# Mutating a minibinder against a Bacillota DUF2383 domain-containing protein

Target, the DUF2383 domain-containing protein: MYIMQKETVVITLNEFLEGNYMAVHAYERYIEQVEDPKIKKGLQTIQQDHKQHALKIAEQIQNLGGVAVDGVGLAGTISEWFQKIKGDQKTEEVLQAALKGEEKGIESTEKLVRGDLDERSLELVRWVLNEDRRHIKQLKQLKQLLH

Starting minibinder: MEAVEEIRKRLDEIFGTEEELYKRAEKLKDRYSDEGIDLMIKRGLRKYRDMDDEELLELVENPPFFSFGGSLILQYLPVSKENE

In silico complex, binder last:
């Protein structure tokens, strides 16, 4: 049981890690489309949080004896393909897209909290979850600047 | 409608058949049990194939901060779809 549970935790954390890499790629596109310096800076700050989360998740995977995915290849390709379909967006649409992305990430992360994770991994997932909730507040504040 | 059909077509091209995924996953046997590989492949295939059209469209419009599942297998395989 513990051996199979540990492998399952590694697989689950690697899926979580890929989700954070997808966030980094999405914010790269959002940042490109926004000219307002304050809004751009806010988006950059959130992107850096997702990069830091990815580093922490990768470290935990390694501590469990797994091999962390490195965020290259197919996950990035899928994200870029989806963004080509959407085309360029206005700043308000960018902020709304980021908000929905964070909400979806929170929903997925809440499912992980209910799963069979070891204590240390669960603590990490909860920390990321709280950070994603803070991103929601930050994005709503940025939307206020458009009014 | 056409957008959803195109999304499913692209995902089918990326993932391939279940048999092809197991073949591609052979290099992971040094790191993962057969059960772990099975979990990765089945989780990935079921996730996107079990989504209805509305769920899939929402995924495209709001690229979420979670994996499509099975992408661990695909990360170790050549990427070939983006250059056409």
């Amino acid at each position: 049981m513990y051996i199979m549970q540990k492998e399952t935790v590694v697989i689950t954390l690697n899926e979580f890690l890929e989700g954070n890499y997808m966030a980094v790629h999405a914010y790269e596109r959002y940042i490109e489309q926004v000219e307002d310096p304050k809004i751009k800076k806010g988006l950059q700050t959130i992107q850096q949080d997702h990069k830091q989360h990815a580093l922490k998740i990768a470290e935990q995977i390694q501590n469990l004896g797994g091999v962390a995915v490195d965020g290259v290849g197919l996950a990035g390709t899928i994200s870029e393909w989806f963004q080509k379909i959407k085309g360029d967006q206005k700043t308000e649409e960018v902020l709304q897209a980021a908000l929905k992305g964070e909400e979806k990430g929170i929903e997925s992360t809440e499912k992980l909290v209910r799963g069979d994770l070891d204590e240390r991994s669960l603590e990490l997932v909860r920390w990321v979850l709280n950070e994603d909730r803070r991103h929601i507040k930050q994005l709503k504040q940025l939307k206020q600047l458009l009014h | 409608m056409e957008a959803v059909e195109e999304i499913r077509k692209r995902l089918d091209e990326i993932f391939g058949t279940e048999e092809e995924l197991y073949k591609r996953a052979e290099k992971l046997k040094d790191r993962y049990s057969d059960e772990g590989i099975d979990l990765m492949i089945k989780r990935g295939l079921r996730k996107y194939r079990d989504m209805d059209d509305e769920e899939l469209l929402e995924l495209v419009e709001n690229p979420p901060f979670f994996s499509f599942g099975g992408s661990l297998i695909l990360q170790y395989l050549p990427v070939s779809k983006e250059n056409e």

All structures and binding outcomes here were computational predictions, and none was measured.

## 1. S33R + F68Y

The predicted effect of S33R + F68Y on binding was strongly negative. Binder S33 had hydrogen-bonded to target E7 through both backbone and side chain, while binder F68 lay against target I78 and F82. The variant could not be placed reliably, so its contacts were unknown and neither mutation could be singled out. The starting design remained the incumbent.

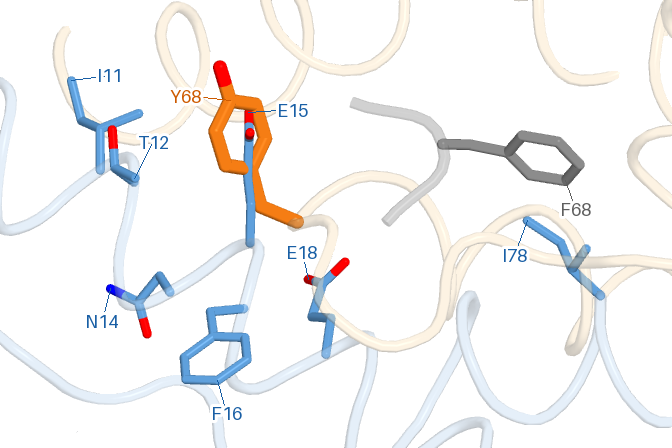
F68Y overlaid on the earlier pose near target I11, E15, E18 and I78, with the old side chain gray, the new one orange and target residues blue. Here and below, any dashes link polar atoms that lie close in one sampled model; a bond that most other predictions lack is treated as absent in the text.

## 2. E6D + Y32H + G36P

The likely effect of E6D + Y32H + G36P was much weaker predicted binding, with no trustworthy pose. Binder E6 had only grazed target W81, but Y32 rested on target E7 and the G36 backbone hydrogen-bonded to it. Proline has no backbone NH to donate, so G36P may have broken that bond, although the mutations were not separated. All were dropped.

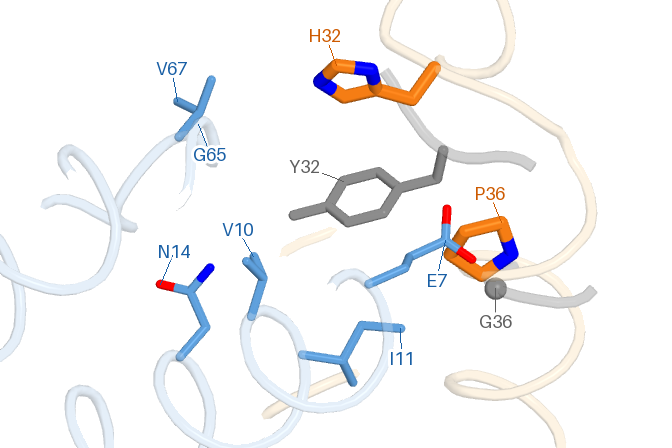
Y32H and G36P overlaid on the earlier pose, near target E7, V10, I11 and N14.

## 3. G36H + P63V

Re: G36H + P63V, the model had this binder holding the target more loosely, so the incumbent stayed. Binder P63, in helix 5, had made only marginal contacts. G36, in helix 3, sat close enough to target E7 for a backbone hydrogen bond, and a histidine might have crowded that approach. Without a dependable pose, this remained a guess.

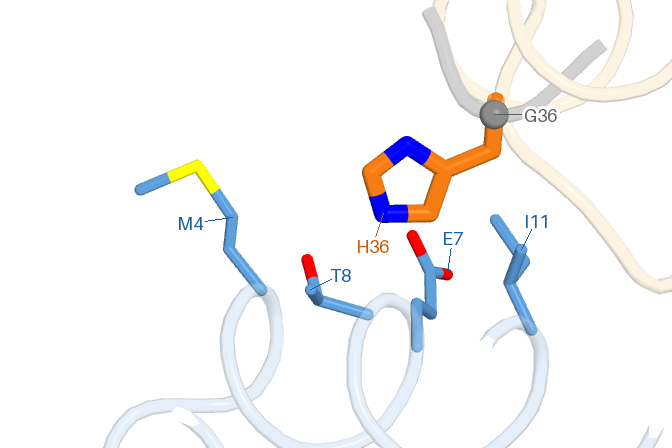
G36H with target M4, E7, T8 and I11.

## 4. G36H + R43Q + V79Y

So, G36H + R43Q + V79Y versus the incumbent: the variant was predicted to bind far more weakly and was discarded. Binder R43 had formed a salt bridge with target E15 and a hydrogen bond with target T12, whereas V79 had no lasting contact. No reliable pose emerged, but neutral glutamine could not have kept the salt bridge, plausibly adding to any crowding at position 36.

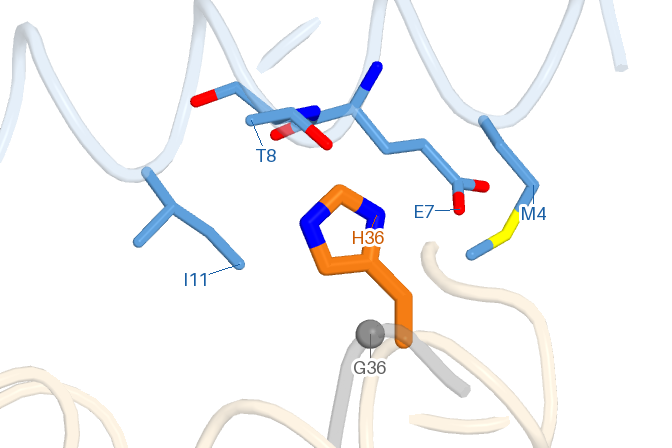
G36H beside target M4, E7, T8 and I11.

## 5. V60A + P64L + F66Y

The computed effect of V60A + P64L + F66Y on binding was roughly neutral. Binder A60 still met target F82, and L64 reached target A23, A26 and G101 where proline had hardly engaged. However, Y66 gave up the phenylalanine's contact with target S108, and binder E35 left target M4. Gains and losses may have cancelled, and the incumbent was kept.

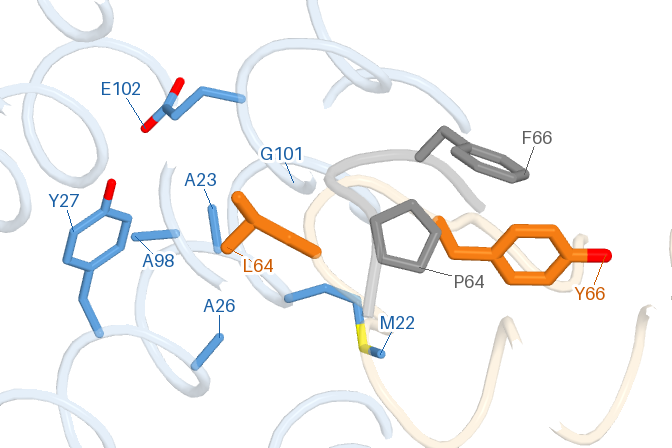
P64L and F66Y among target M22, A23, A26, Y27 and G101.

## 6. V60G + P64E

V60G + P64E was expected to make binding stronger, and it became the incumbent. Binder G60 lost the valine's contact with target F82, but E64 settled against target A26 and formed a salt bridge with target R29. The pose shifted: binder L72 gained a backbone hydrogen bond to target E18, while binder I7 and I14 left target W81 and L74, respectively. The charge pair or a more flexible backbone could have helped, but neither mutation was tested alone.

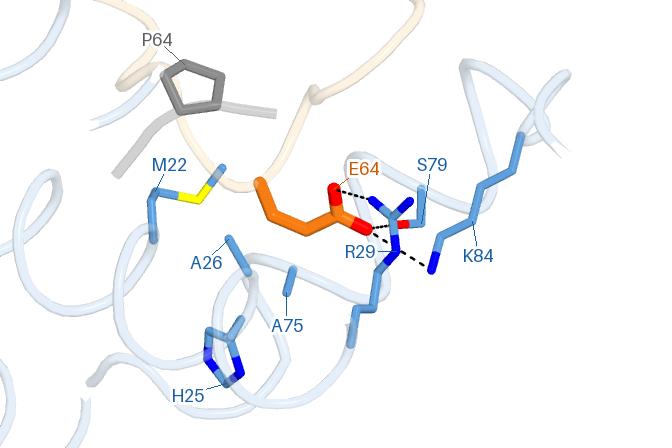
P64E near target M22, H25, A26 and R29, with the old binder overlaid on the new pose.

## 7. S33P + F65I + L72F

Re: S33P + F65I + L72F, the prediction was a much looser hold, and the set was rejected. Binder S33 had been bonded to target E7, F65 had covered target G101, and L72 had sat against target N14 and V69. Proline removed both of the serine's hydrogen-bond donors, and the other mutations reshaped hydrophobic contacts. Any of these could have mattered, since the model found no convincing pose.

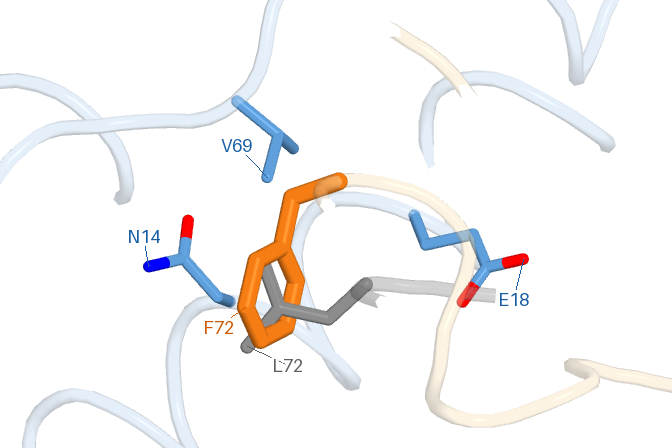
L72F with target N14, E18 and V69.

## 8. S67F

So, S67F versus the incumbent: the variant bound tighter in the model and was carried forward. The serine in binder helix 5 had only skimmed target E18 and G19. Phenylalanine reached target M22, L74 and I78, so the gain probably came from covering a hydrophobic patch that serine was too small and polar to use. Nearby, binder F68 picked up target G19, and binder G70 gained a backbone hydrogen bond to target E15.

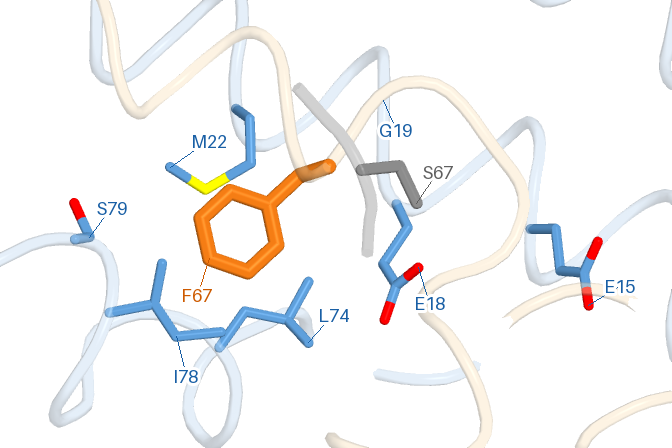
S67F with target E18, G19, M22, L74 and I78.

## 9. M40W + E55Q

The modelled effect of M40W + E55Q on binding was strongly negative, leaving the incumbent in place. Binder W40 still touched target I11, as methionine had, and Q55 lost only a faint contact with target K104. But the pose moved, separating binder Y32 from target I11, R43 from target L112 and F68 from target G19, despite some new contacts elsewhere. The bulky indole may have pushed the partners out of register.

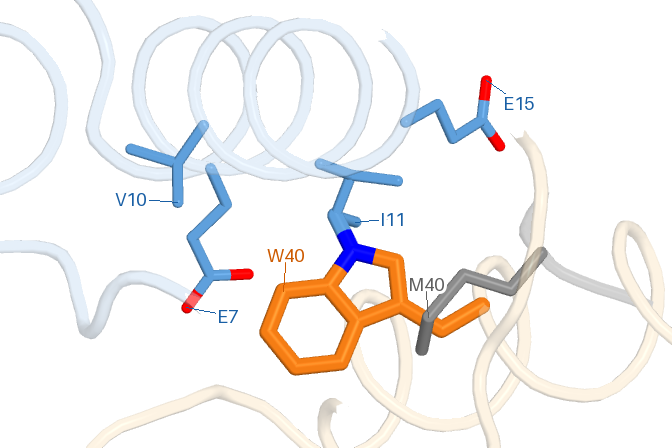
M40W near target E7, V10, I11 and E15.

## 10. Y32M + L59F + F67I

Y32M + L59F + F67I was expected to make binding much weaker and was not kept. Binder F59 preserved the leucine's contact with target F82, but M32 scarcely reached target E7 and no longer covered target I11. In a shifted pose, binder I67 faced target E15 and S108 instead of M22, L74 and I78. Leaving that patch was a plausible cost, though it was not isolated.

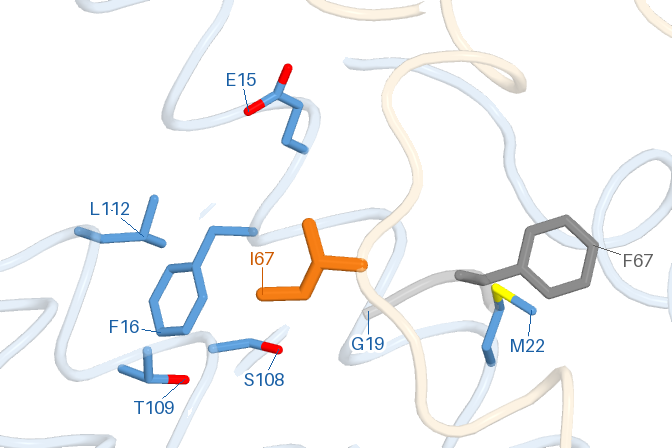
F67I among target E15, G19, M22, S108 and L112.

## 11. F68Y

Re: F68Y, this binder was predicted to hold the target about as well as the incumbent, which stayed. The ring on this binder loop remained over target G19, G101 and G105, gained target M22 and A23, and lost target K104 and a backbone hydrogen bond to target S108. Glycines leave room for a flat ring against a helix, and either aromatic seemed to fit. This also cast more suspicion on S33R in step 1, although the pose had since changed.

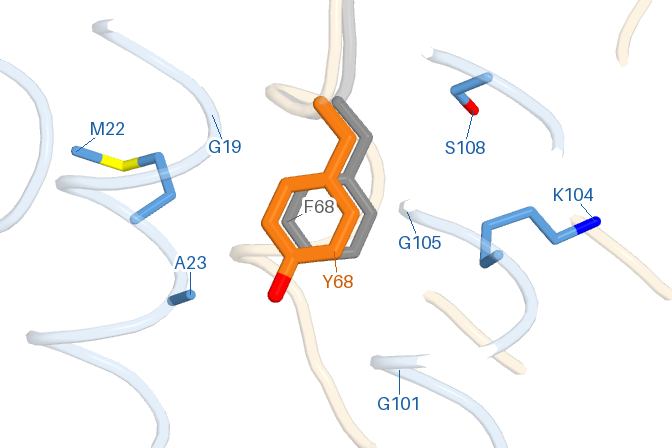
F68Y with target G19, M22, A23, G101, K104, G105 and S108.

## 12. R10Q + Y32I

So, R10Q + Y32I versus the incumbent: the variant was computed to bind more weakly and was dropped. Binder R10 had lain against target W81, a ring that suits arginine's long, flat, cationic side chain, and glutamine only brushed it. Binder I32 lost the tyrosine's hold on target E7 and I11. The pose also shifted, taking binder F68 off target G19 and G105. Either shortened side chain could have been responsible.

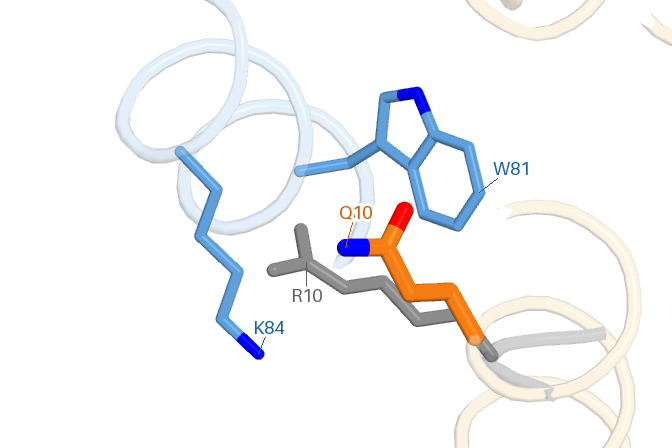
R10Q near target W81 and K84, with the old binder overlaid on the new pose.

## 13. P63I + S71H

The predicted effect of P63I + S71H on binding was negative, so neither was retained. Binder I63 kept target F82 and added target I78, but H71 bonded to target E18 through its backbone, in place of the serine's side-chain bond. The salt bridge from binder E64 to target R29 and the bond from binder G70 to target E15 also disappeared. These polar losses may have outweighed the extra hydrophobic contact.

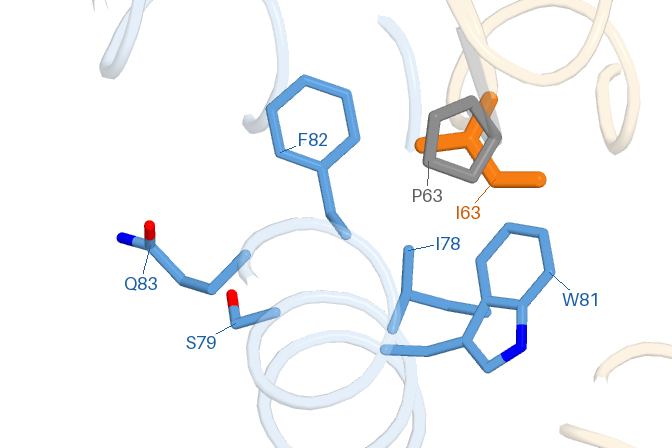
P63I with target I78, S79, W81, F82 and Q83.

## 14. G60M + S71K

The likely effect of G60M + S71K was far weaker predicted binding, and the incumbent stood. Binder M60 added only a glancing contact with target K86. Despite its positive charge, K71 formed no salt bridge with target E18, just a backbone hydrogen bond. Binder F68 slid from target G19 and G105 toward A23 and A26. Together with step 13, this suggested that a small hydroxyl suited position 71, though both tests included another mutation.

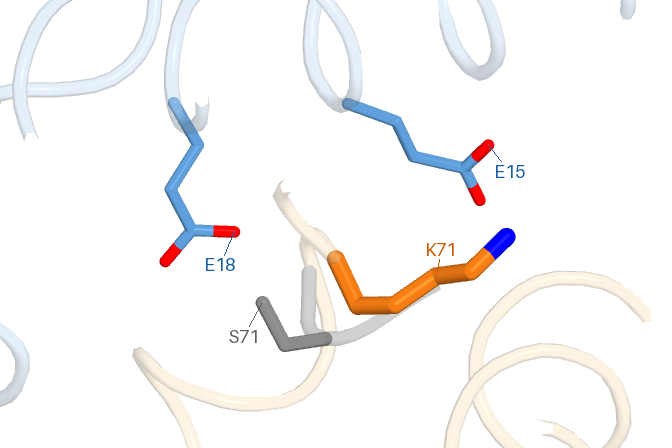
S71K beside target E15 and E18.

## 15. R10F + E61Y + E64T

Re: R10F + E61Y + E64T, the binder's modelled grip was much looser, and the set was discarded. Binder F10 still met target W81, while Y61 lost the glutamate's faint contact with target K86. Binder T64 stayed on target M22 but gave up target H25, A26 and the R29 salt bridge. The pose also moved, pulling binder R43 off target L112 and F68 off target G105, so the lost charge pair was only one possible cause.

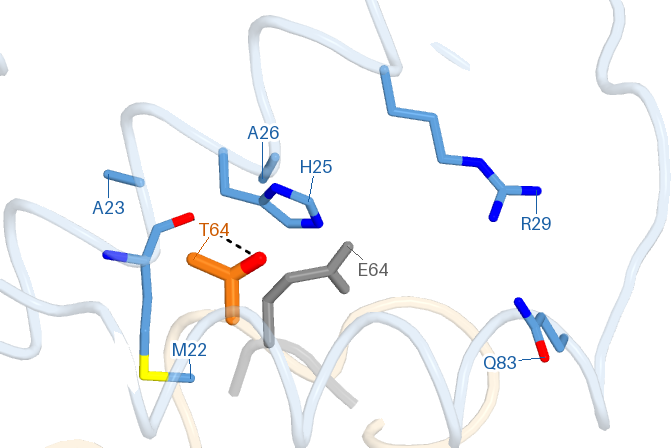
E64T near target M22, A23, H25, A26 and R29.

## 16. Y48A + F68Y + Q75Y

So, Y48A + F68Y + Q75Y versus the incumbent: the variant was predicted to bind tighter and took over. Binder position 48 had no persistent target contact before or after. Y68 kept the phenylalanine's contacts and added target M22. In binder helix 6, Y75 stayed against target V69 and gained hydrogen bonds to the backbone and side chain of target D70. Since F68Y alone had been neutral, Q75Y offered the most direct explanation, but an indirect or combined effect remained possible.

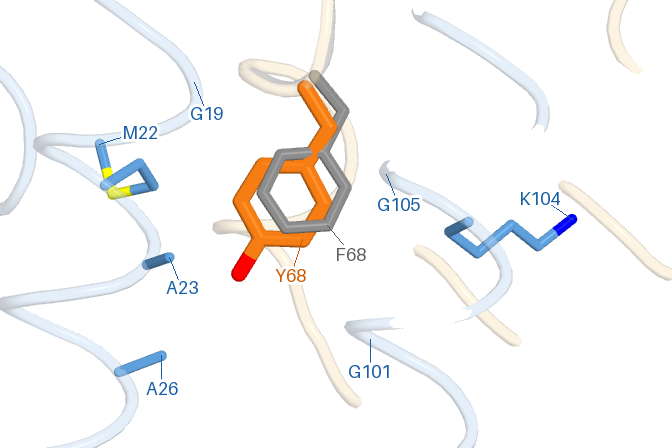
F68Y among target G19, M22, A23, G101, K104 and G105.

## 17. R31F + G69R

The computed effect of R31F + G69R on binding was strongly negative, and both were dropped. Binder F31 found target V67, where arginine had only grazed target E7. Binder G69 had sat lightly by target E15 and S108, and its replacement put a positive charge near target K104. Binder L39, R43 and L59 lost target I11, L112 and F82, respectively. Repulsion and added bulk in the loop may have outweighed new hydrogen bonds elsewhere.

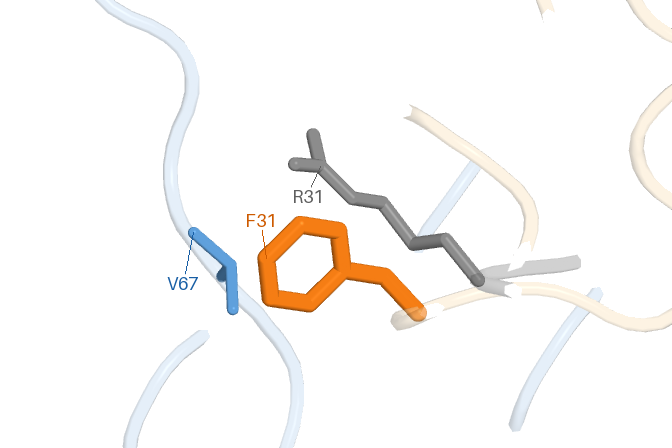
R31F next to target V67.

## 18. F67Y

F67Y was expected to make binding neither appreciably stronger nor weaker, so the incumbent kept its phenylalanine. Binder Y67 covered the same target residues, E18, M22, L74 and I78, although a backbone hydrogen bond with target G19 was lost. The ring apparently did the work, and the hydroxyl brought no evident benefit.

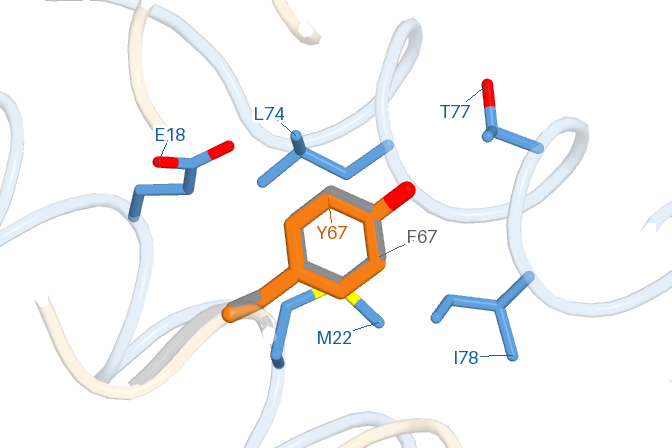
F67Y with target E18, M22, L74, T77 and I78.

## 19. L72R

Re: L72R, the prediction was a far looser complex, and the mutation was rejected. Leucine in binder helix 6 had nestled against target I11, N14 and E15, with a backbone hydrogen bond to target E18. Arginine hardly reached E18 and formed no salt bridge. The pose shifted, costing binder S71 its bond to E18 and binder R10 its bond to target W81. Despite the nearby glutamates, this site seemed to need a compact hydrophobic side chain.

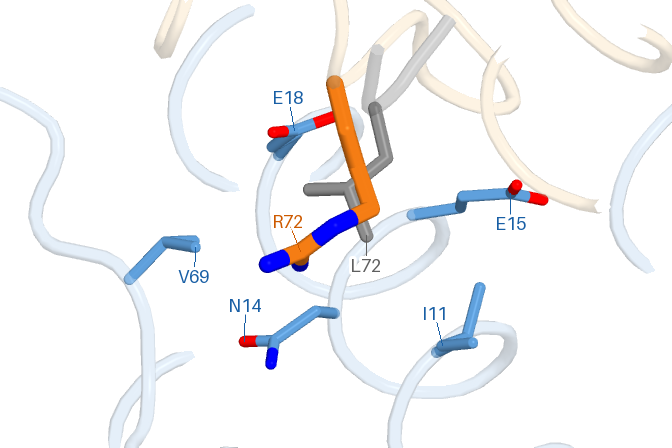
L72R near target I11, N14, E15, E18 and V69.

## What the predictions favored

The best design came from step 16 and carried Y48A + V60G + P64E + S67F + F68Y + Q75Y. It was predicted to bind far better than the start, with a confidently modelled interface.

Final sequence: MEAVEEIRKRLDEIFGTEEELYKRAEKLKDRYSDEGIDLMIKRGLRKARDMDDEELLELGENPEFFFYGGSLILYYLPVSKENE

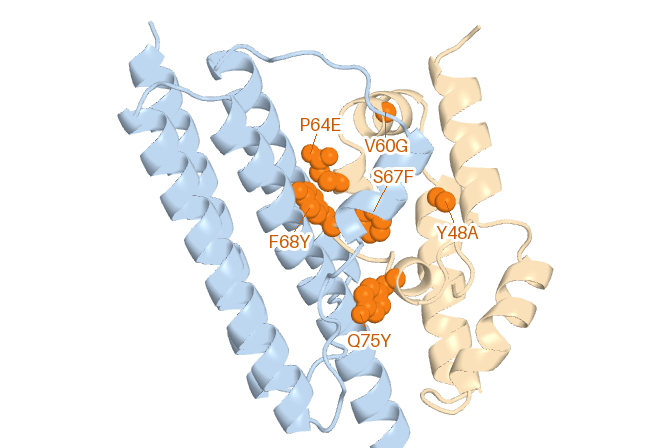
The final complex, with the target pale blue, the binder pale orange and side chains that differ from the start as orange spheres.

The predictions favored aromatic rings at the center of the interface. The clearest case was binder position 67, where phenylalanine or tyrosine covered target M22, L74 and I78. Either ring also suited position 68, over target G19, G101 and G105, with binder F65 alongside. Binder L72 supplied a compact hydrophobic contact with target I11, as did L39 and M40. Target W81 and F82 were covered by binder helix 1, including R10, with binder L59 and P63 also meeting F82.

Around these, the favored design paired polar groups with the target's acids: binder S33 with E7, R43 with E15, S71 with E18 and Y75 with D70. Binder E58 complemented target K100 and K104. Binder E64 ended up against target M22 and A26 without its R29 salt bridge, so that pair did not appear essential.

The firmest thing to avoid was arginine at binder position 72. On weaker evidence from combined mutations, the predictions also disfavored replacing Y32, S33 or G36 near target E7, removing the arginines at 10 or 43, adding bulk at 40 or 71, and placing a positive charge at 69 beside target K104.